Mutating an antibody Fv against Gp11

The target was Gp11, with this sequence: MTEADLYPHLAHLAGGQVYPYVAPLLDGRPSVALPWVVFSLISSVSADVMGGQAESSVSVQIDVYAGTVTQARQIRQDAREAIMLLAPGSVSEMQDYIPENRCYRATLEFQVTV

The starting binder was an antibody Fv: VH: EVQLVESGGGLVQPGGSLRLSCAASGFTFSNNNMHWVRQAPGKGLEWVASIATSDGFTYYADSVKGRFTISADTSKNTAYLQMNSLRAEDTAVYYCARLTPWYYDSPEDYWGQGTLVTVSS VL: DIQMTQSPSSLSASVGDRVTITCRASQSISSYLAWYQQKPGKAPKLLIYSGSNLASGVPSRFSGSRSGTDFTLTISSLQPEDFATYYCQQGFTLPYTFGQGTKVEIK

Predicted starting complex, target first:
């Protein structure tokens, strides 16, 4: 699974402001208005099987950045619904505040077996 | 105000090529998904291709995959559709569009006026 | 790809009639469905977004509803300017896809 495989499921979030790994930057700061979404393929773990190809598990992180925690949570819920077709496992959620960007972050982490 | 203007349509023989352009003004391409949607005479809307302009991810309908190439030049705020190996069934009005973003503000989608492509012997 | 099945393909109605058009998604699309109106020679115009929200400037006689993967566009009292073709479009995942259209003709 690649970034281009995941993107179609997320592309409608945050008015289309959806980016792999990092939002666009200008002078070291985000160049897009809140809200935006960043997604990351964090890790890939493979298990060998006798006489066949290994199963792979990919860990995915989706970070929603917004001006209020309520908006951040709503967009994260939309993200969670968007990835249901991928049969996600090990789903976890957290939220915090990012002082450098003066914004809230709502995070969704999950695993996809490929 | 937002404008999308298509150009490059015309009459072409089967097997030929055309390049469509979509010039945008009033919004920045670099943070948008852009789409080509076509409509054959008397028929419905068919999505053709999409590009995520910030990252260059491209997506194609099965009917055009391998023959059409979508691209964008963000410095010119212009999207392109290179159409090769054209067939009679590609005859349509081609629209470029920014389709509705799905969030809390009043979303707007934008469509060009369309450009006619006719593929005929 | 998510297939959108729209019905009917055409209908005839009189001014003042209630008109109902349906669209079914081949899988869950949450509420990410738009309805478009297209008049001959014109680009499509957005009527309804997110299943049930009216776009700016759209008359209140238009409404949208959802039941699972089934979506409905309703025109409560058909007007002469509503003669057009109507399309549903899912905006849940790329590639975004359209229903085949419903032509509304006024008797």
């Amino acid at each position: 699974m690649t970034e281009a495989d995941l993107y179609p499921h997320l592309a409608h979030l945050a008015g289309g402001q959806v980016y792999p790994y990092v939002a666009p930057l200008l002078d070291g700061r985000p160049s897009v208005a809140l809200p935006w979404v960043v997604f990351s393929l964090i890790s890939s773990v493979s298990a060998d099987v006798m006489g066949g190809q290994a199963e792979s598990s990919v860990s995915v992180q989706i970070d929603v950045y917004a001006g209020t925690v309520t908006q951040a949570r709503q967009i994260r819920q939309d993200a969670r619904e968007a990835i249901m077709l991928l049969a996600p496992g090990s789903v976890s959620e957290m939220q915090d505040y990012i002082p450098e960007n003066r914004c809230y972050r709502a995070t969704l982490e999950f695993q996809v077996t490929v | 105000e937002v404008q999308l203007v298509e150009s490059g349509g015309g009459l072409v023989q089967p097997g030929g090529s055309l390049r469509l352009s979509c010039a945008a003004s009033g919004f920045t391409f670099s943070n948008n998904n852009m789409h080509w949607v076509r409509q054959a005479p008397g028929k419905g809307l068919e999505w053709v291709a999409s590009i995520a302009t910030s990252d260059g991810f491209t997506y194609y309908a099965d009917s055009v995959k391998g023959r059409f190439t979508i691209s964008a030049d963000t410095s010119k705020n212009t999207a392109y559709l290179q159409m090769n190996s054209l067939r009679a069934e590609d005859t349509a009005v081609y629209y470029c569009a920014r389709l509705t973003p799905w969030y809390y503000d009043s979303p707007e989608d934008y469509w060009g006026q369309g450009t006619l492509v006719t593929v005929s012997s | 790809d998510i297939q959108m099945t729209q019905s009917p393909s055409s209908l005839s109605a009189s001014v003042g009639d209630r008109v109902t058009i349906t669209c079914r998604a081949s899988q869950s699309i949450s509420s990410y469905l738009a309805w478009y109106q297209q008049k001959p020679g014109k680009a499509p115009k957005l009527l309804i977004y997110s299943g049930s929200n009216l776009a700016s400037g759209v008359p209140s006689r238009f409404s949208g509803s959802r039941s699972g993967t089934d979506f409905t566009l309703t025109i409560s009292s058909l007007q002469p300017e509503d003669f057009a073709t109507y399309y549903c479009q899912q905006g849940f995942t790329l590639p975004y896809t359209f229903g085949q259209g419903t032509k509304v003709e006024i008797k």

All structures and outcomes here were predicted computationally, and none was measured. Residues are numbered sequentially along each chain, with the binder's labelled heavy or light.

In the starting model, heavy Ala52, Phe57 and Tyr59 and light Leu94 gathered around the target's helical Tyr7, to which heavy Asn33 hydrogen-bonded. Heavy Trp102 and light Tyr32 and Phe92 formed an aromatic cluster at target His12. Farther out, CDR-H2 reached the target strand carrying Tyr19 and Pro20, while CDR-H3 and the light chain touched the target's helical Ile75, Asp78 and Ala82.

Step 1. The binder bearing heavy p.Tyr59Phe and light p.Gln27Ile was predicted to stick to Gp11 better than the starting design, and became the current lead. Without its hydroxyl, heavy Phe59 lost a hydrogen bond to the backbone of target Ala4 but stayed against target Tyr7 and Pro8. Light Ile27 settled on target Leu85, which glutamine had only grazed. That hydrophobic contact may have outweighed the lost bond.

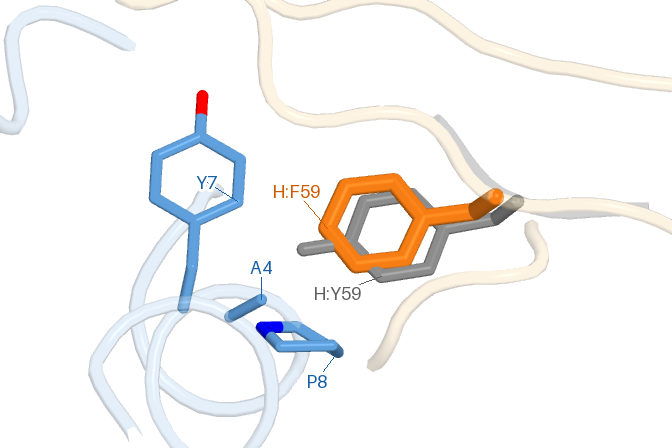
Heavy p.Tyr59Phe near target Ala4, Tyr7 and Pro8, with the old side chain gray, the new one orange and target residues blue. Throughout, dashed lines are the polar contacts of just the one model drawn; the text counts only contacts that most of the models share.

Step 2. Heavy p.Asn31His and p.Phe57Tyr with light p.Phe92Tyr came out far worse than the current lead in predicted binding. Heavy His31 met target Val32, and light Tyr92 hydrogen-bonded to the backbone of target Glu81 and Ala82. However, that ring left target His12, and heavy Tyr57 left target Glu3 and Ala4. The new bonds apparently could not replace the lost packing.

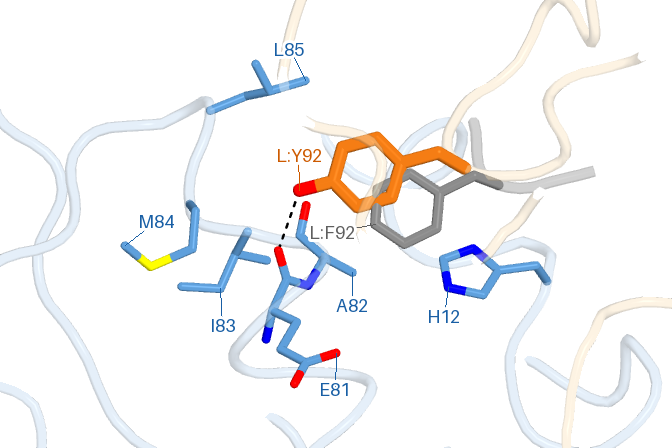
Light p.Phe92Tyr beside target His12, Glu81, Ala82 and Leu85.

Step 3. Heavy p.Asn33Asp and p.Tyr104Phe with light p.Phe92Trp were computed to be strongly unfavorable. No reliable bound arrangement emerged, so the cause is uncertain. Heavy Asp33 put a charge where a neutral amide had bonded to target Tyr7, and light Trp92 may have crowded target His12. Heavy residue 104, previously against target Ala14, lost its hydroxyl.

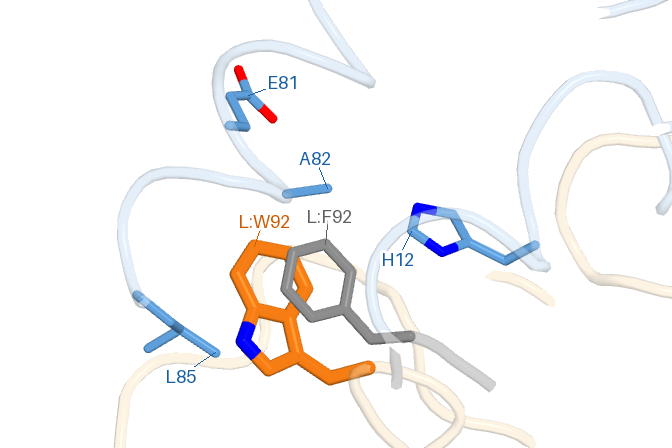
Light p.Phe92Trp overlaid on the earlier design's pose, with target His12, Glu81 and Ala82.

Step 4. The model estimated that heavy p.Thr100Ala with light p.Ile27Gln and p.Thr93Leu boosted binding, and all were carried forward. Light Leu93 covered target Pro8 and His9 as threonine had, plausibly with more nonpolar surface. The restored light Gln27 kept contact with target Leu85, and light Phe92 now also touched target Glu81. Heavy residue 100 made no lasting contact in either form. No single mutation can take the credit.

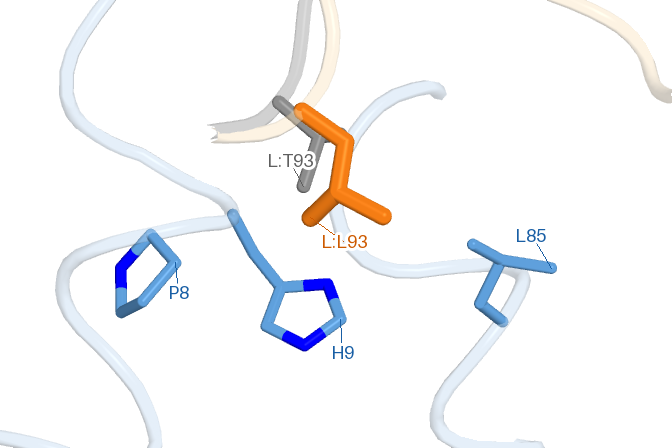
Light p.Thr93Leu with target Pro8, His9 and Leu85.

Step 5. Relative to the current lead, light p.Phe92Val greatly weakened the predicted association. Valine retained the packing and backbone hydrogen bond with target His12 but no longer reached target Glu81 and Ala82. Because this mutation came alone, it suggests that phenylalanine's particular fit between the target's loop and helix mattered.

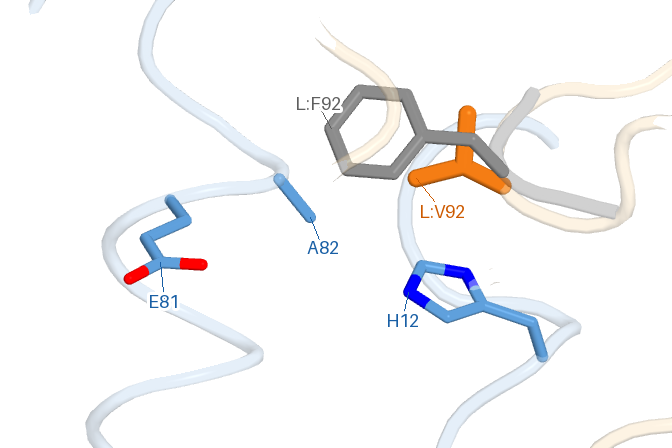
Light p.Phe92Val with target His12, Glu81 and Ala82.

Step 6. The binder bearing heavy p.Phe59Tyr was predicted to hold the target better, and became the current lead. The returning hydroxyl restored the hydrogen bond to the backbone of target Ala4 while the ring remained on target Tyr7 and Pro8. In hindsight, step 1 probably improved despite losing this tyrosine.

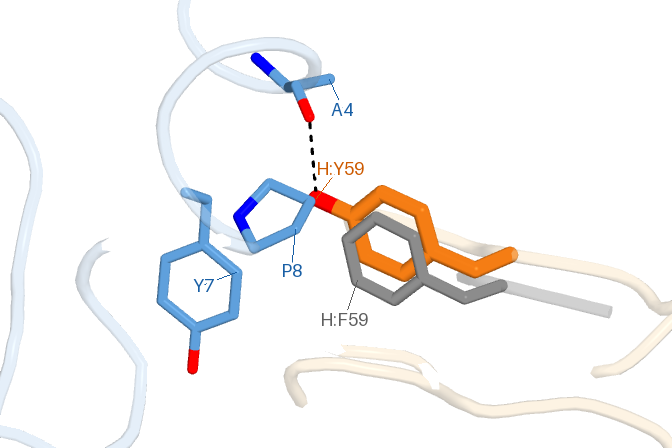
Heavy p.Phe59Tyr with target Ala4, Tyr7 and Pro8.

Step 7. Heavy p.Ala52Lys and p.Tyr59Phe with light p.Leu94Asp fared far worse in the prediction than the current lead. The variant could not be placed with confidence. All the original residues had lain against target Tyr7, so a long lysine and a charged aspartate may have disrupted a snug, largely nonpolar patch. The useful heavy Tyr59 hydroxyl was gone too.

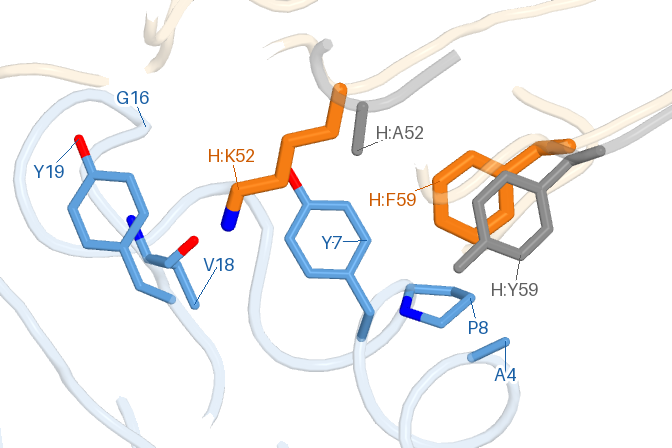
Heavy p.Tyr59Phe and p.Ala52Lys overlaid on the earlier design's pose, with target Ala4, Tyr7, Pro8 and Tyr19.

Step 8. Heavy p.Phe57Ile with light p.Phe92His and p.Leu94Ser was modelled as highly unfavorable. With no dependable structure, only the old contacts offer clues. Heavy Phe57 and light Leu94 had flanked target Tyr7, and light Phe92 had bridged target His12 and Ala82. Smaller or more polar replacements probably thinned the packing in both regions.

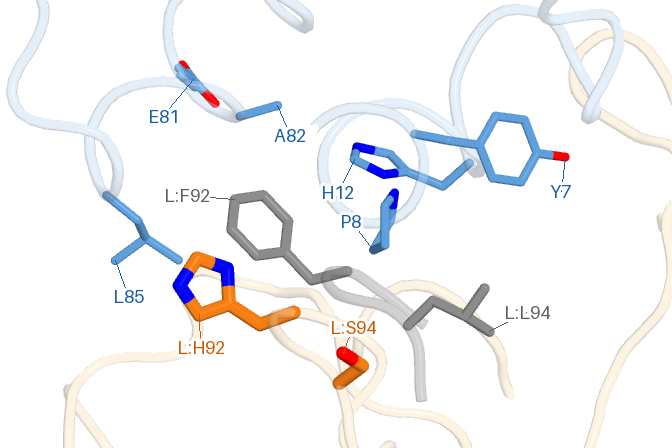
Light p.Phe92His and p.Leu94Ser overlaid on the earlier design's pose, with target Tyr7, Pro8, His12 and Ala82.

Step 9. The model estimated that heavy p.Asp55Ser and light p.Leu93Asp sharply diminished binding. Heavy Ser55 stayed on target Pro20. Light Asp93 gained a hydrogen bond to target His9 but let go of target Pro8, whose nonpolar ring is probably a poor partner for a carboxylate. The binder also shifted, parting light Gln27 from target Leu85 and breaking the hydrogen bond between light Ser30 and target Glu81.

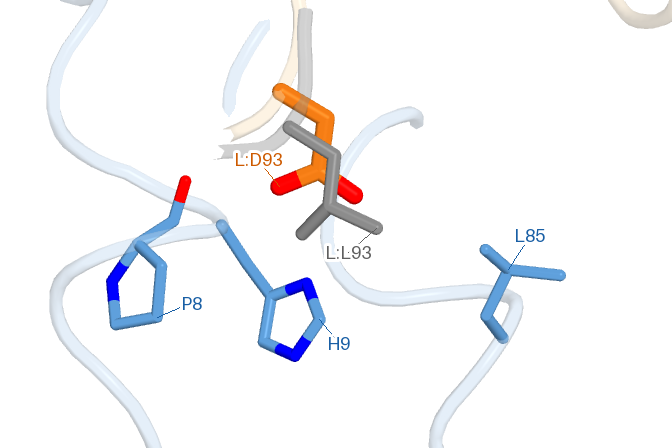
Light p.Leu93Asp with target Pro8, His9 and Leu85.

Step 10. Relative to the current lead, heavy p.Asn31Ile, p.Ser54Ile and p.Phe57Tyr weakened the computed association. Heavy Ile31 found no stable partner, and heavy Ile54 rested on target Tyr19 as serine had, so the added hydrophobic bulk seemingly bought little. Heavy Tyr57 kept target Glu3, Ala4 and Tyr7 but lost target Pro20, which may have contributed.

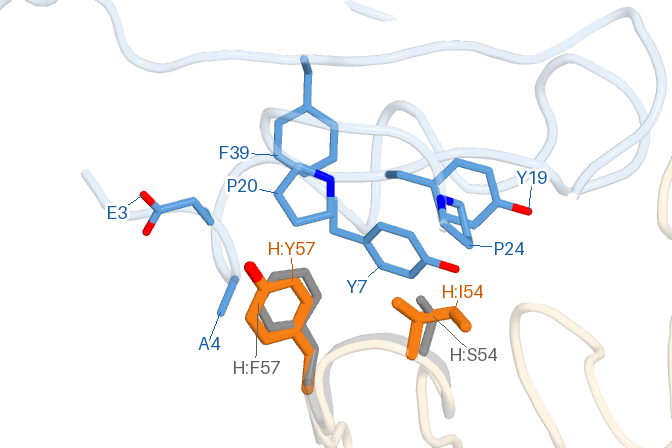
Heavy p.Phe57Tyr and p.Ser54Ile with target Glu3, Ala4, Tyr7, Tyr19 and Pro20.

Step 11. The binder bearing heavy p.Phe57Val and p.Tyr59Asp with light p.Ser30Leu was expected to stick far worse than the current lead. Its position on the target was unresolved. Likely costs were the aromatic rings removed from around target Tyr7 and the loss of the light Ser30 hydroxyl, which had bonded to target Glu81.

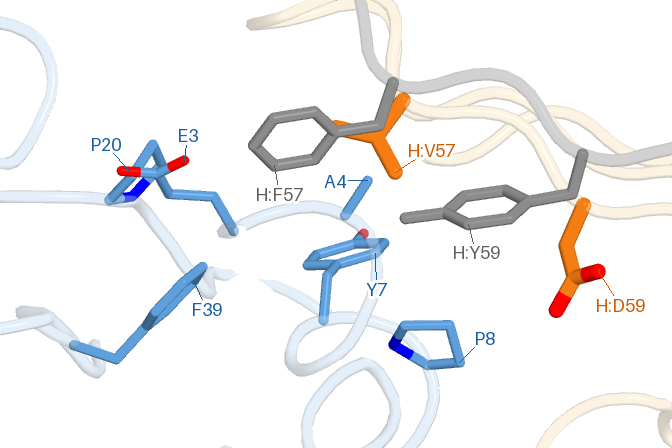
Heavy p.Phe57Val and p.Tyr59Asp with target Ala4, Tyr7, Pro8 and Pro20.

Step 12. Heavy p.Asp55Val and p.Tyr103Arg with light p.Tyr32Trp beat the current lead in predicted binding, and all were kept. Heavy Val55 offered target Pro20 a nonpolar neighbor in place of a charge, although heavy Phe57 lost touch with that proline. Heavy Arg103 lay against target Gly15, which tyrosine had merely brushed, and light Trp32 presented a broader ring to target His12. Any of these could explain the gain.

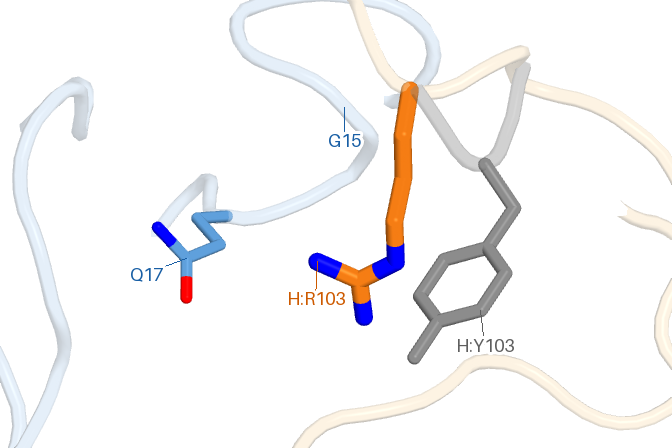
Heavy p.Tyr103Arg with target Gly15 and Gln17.

Step 13. Heavy p.Phe57Arg and p.Tyr104His were computed to be very unfavorable, and yielded no trustworthy complex. A flexible, charged arginine replaced the ring on target Glu3, Ala4 and Tyr7. Heavy Tyr104 had touched target Ala14 and Ile75 and hydrogen-bonded to target Asp78, a span that histidine may be too short to cover.

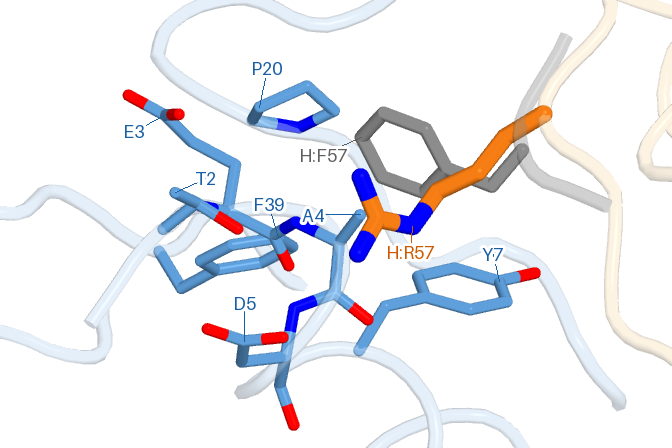
Heavy p.Phe57Arg overlaid on the earlier design's pose, with target Glu3, Ala4 and Tyr7.

Step 14. By the model's estimate, light p.Leu94Val diminished binding. Like leucine, valine sat against target Pro8 and shared a main-chain hydrogen bond with it, so the contacts do not explain the drop. The shorter, beta-branched side chain may simply have filled the space less well.

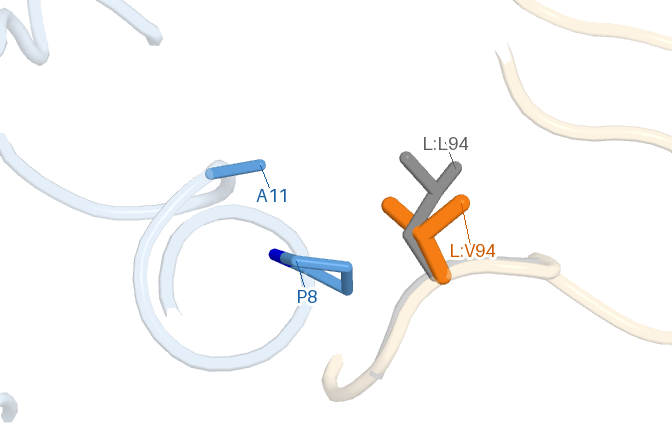
Light p.Leu94Val with target Pro8 and Ala11.

Step 15. Heavy p.Ser54Phe and p.Val55Tyr with light p.Ser30His left the predicted association about the same, so the current lead stayed. Heavy Phe54 extended to target Pro24, while heavy Tyr55 added target Tyr19 and a hydrogen bond to the backbone of target Pro20. Light His30 touched target Glu81 without serine's hydrogen bond. Gains and losses may have cancelled.

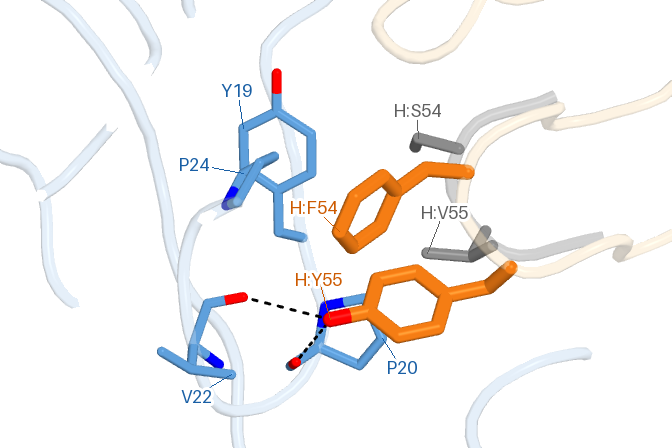
Heavy p.Val55Tyr and p.Ser54Phe with target Tyr19, Pro20, Val22 and Pro24.

The best design overall came from step 12: VH: EVQLVESGGGLVQPGGSLRLSCAASGFTFSNNNMHWVRQAPGKGLEWVASIATSVGFTYYADSVKGRFTISADTSKNTAYLQMNSLRAEDTAVYYCARLAPWRYDSPEDYWGQGTLVTVSS VL: DIQMTQSPSSLSASVGDRVTITCRASQSISSWLAWYQQKPGKAPKLLIYSGSNLASGVPSRFSGSRSGTDFTLTISSLQPEDFATYYCQQGFLLPYTFGQGTKVEIK

It differed from the start by heavy p.Asp55Val, p.Thr100Ala and p.Tyr103Arg and light p.Tyr32Trp and p.Thr93Leu. Its interface was modelled with confidence, and its predicted binding was far better than the starting design's.

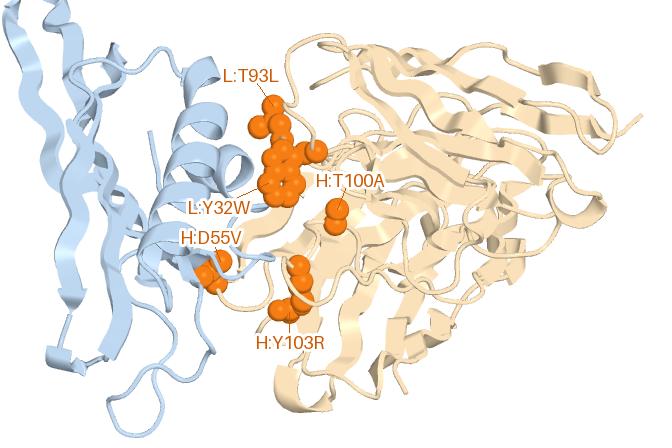
The final complex, with the target pale blue, the binder pale orange and side chains that differ from the start as orange spheres.

For Gp11, the predictions favor close aromatic and aliphatic packing around target Tyr7, Pro8 and His12. Single mutations give the clearest evidence: tyrosine over phenylalanine at heavy 59, where it bonds to the target backbone, and phenylalanine at light 92 and leucine at light 94 over the shorter valine. Grouped mutations more tentatively support heavy Phe57, nonpolar heavy Val55 and light Leu93, long heavy Arg103 and broad light Trp32, along with hydrogen bonds from heavy Asn33, heavy Tyr104 and light Ser30.

The predictions argue against new charges beside target Tyr7 and Pro8, and against replacing heavy Phe57 or light Phe92, since every variant that did so fared worse, even with another aromatic. They favor preserving this central fit over collecting extra contacts at the rim.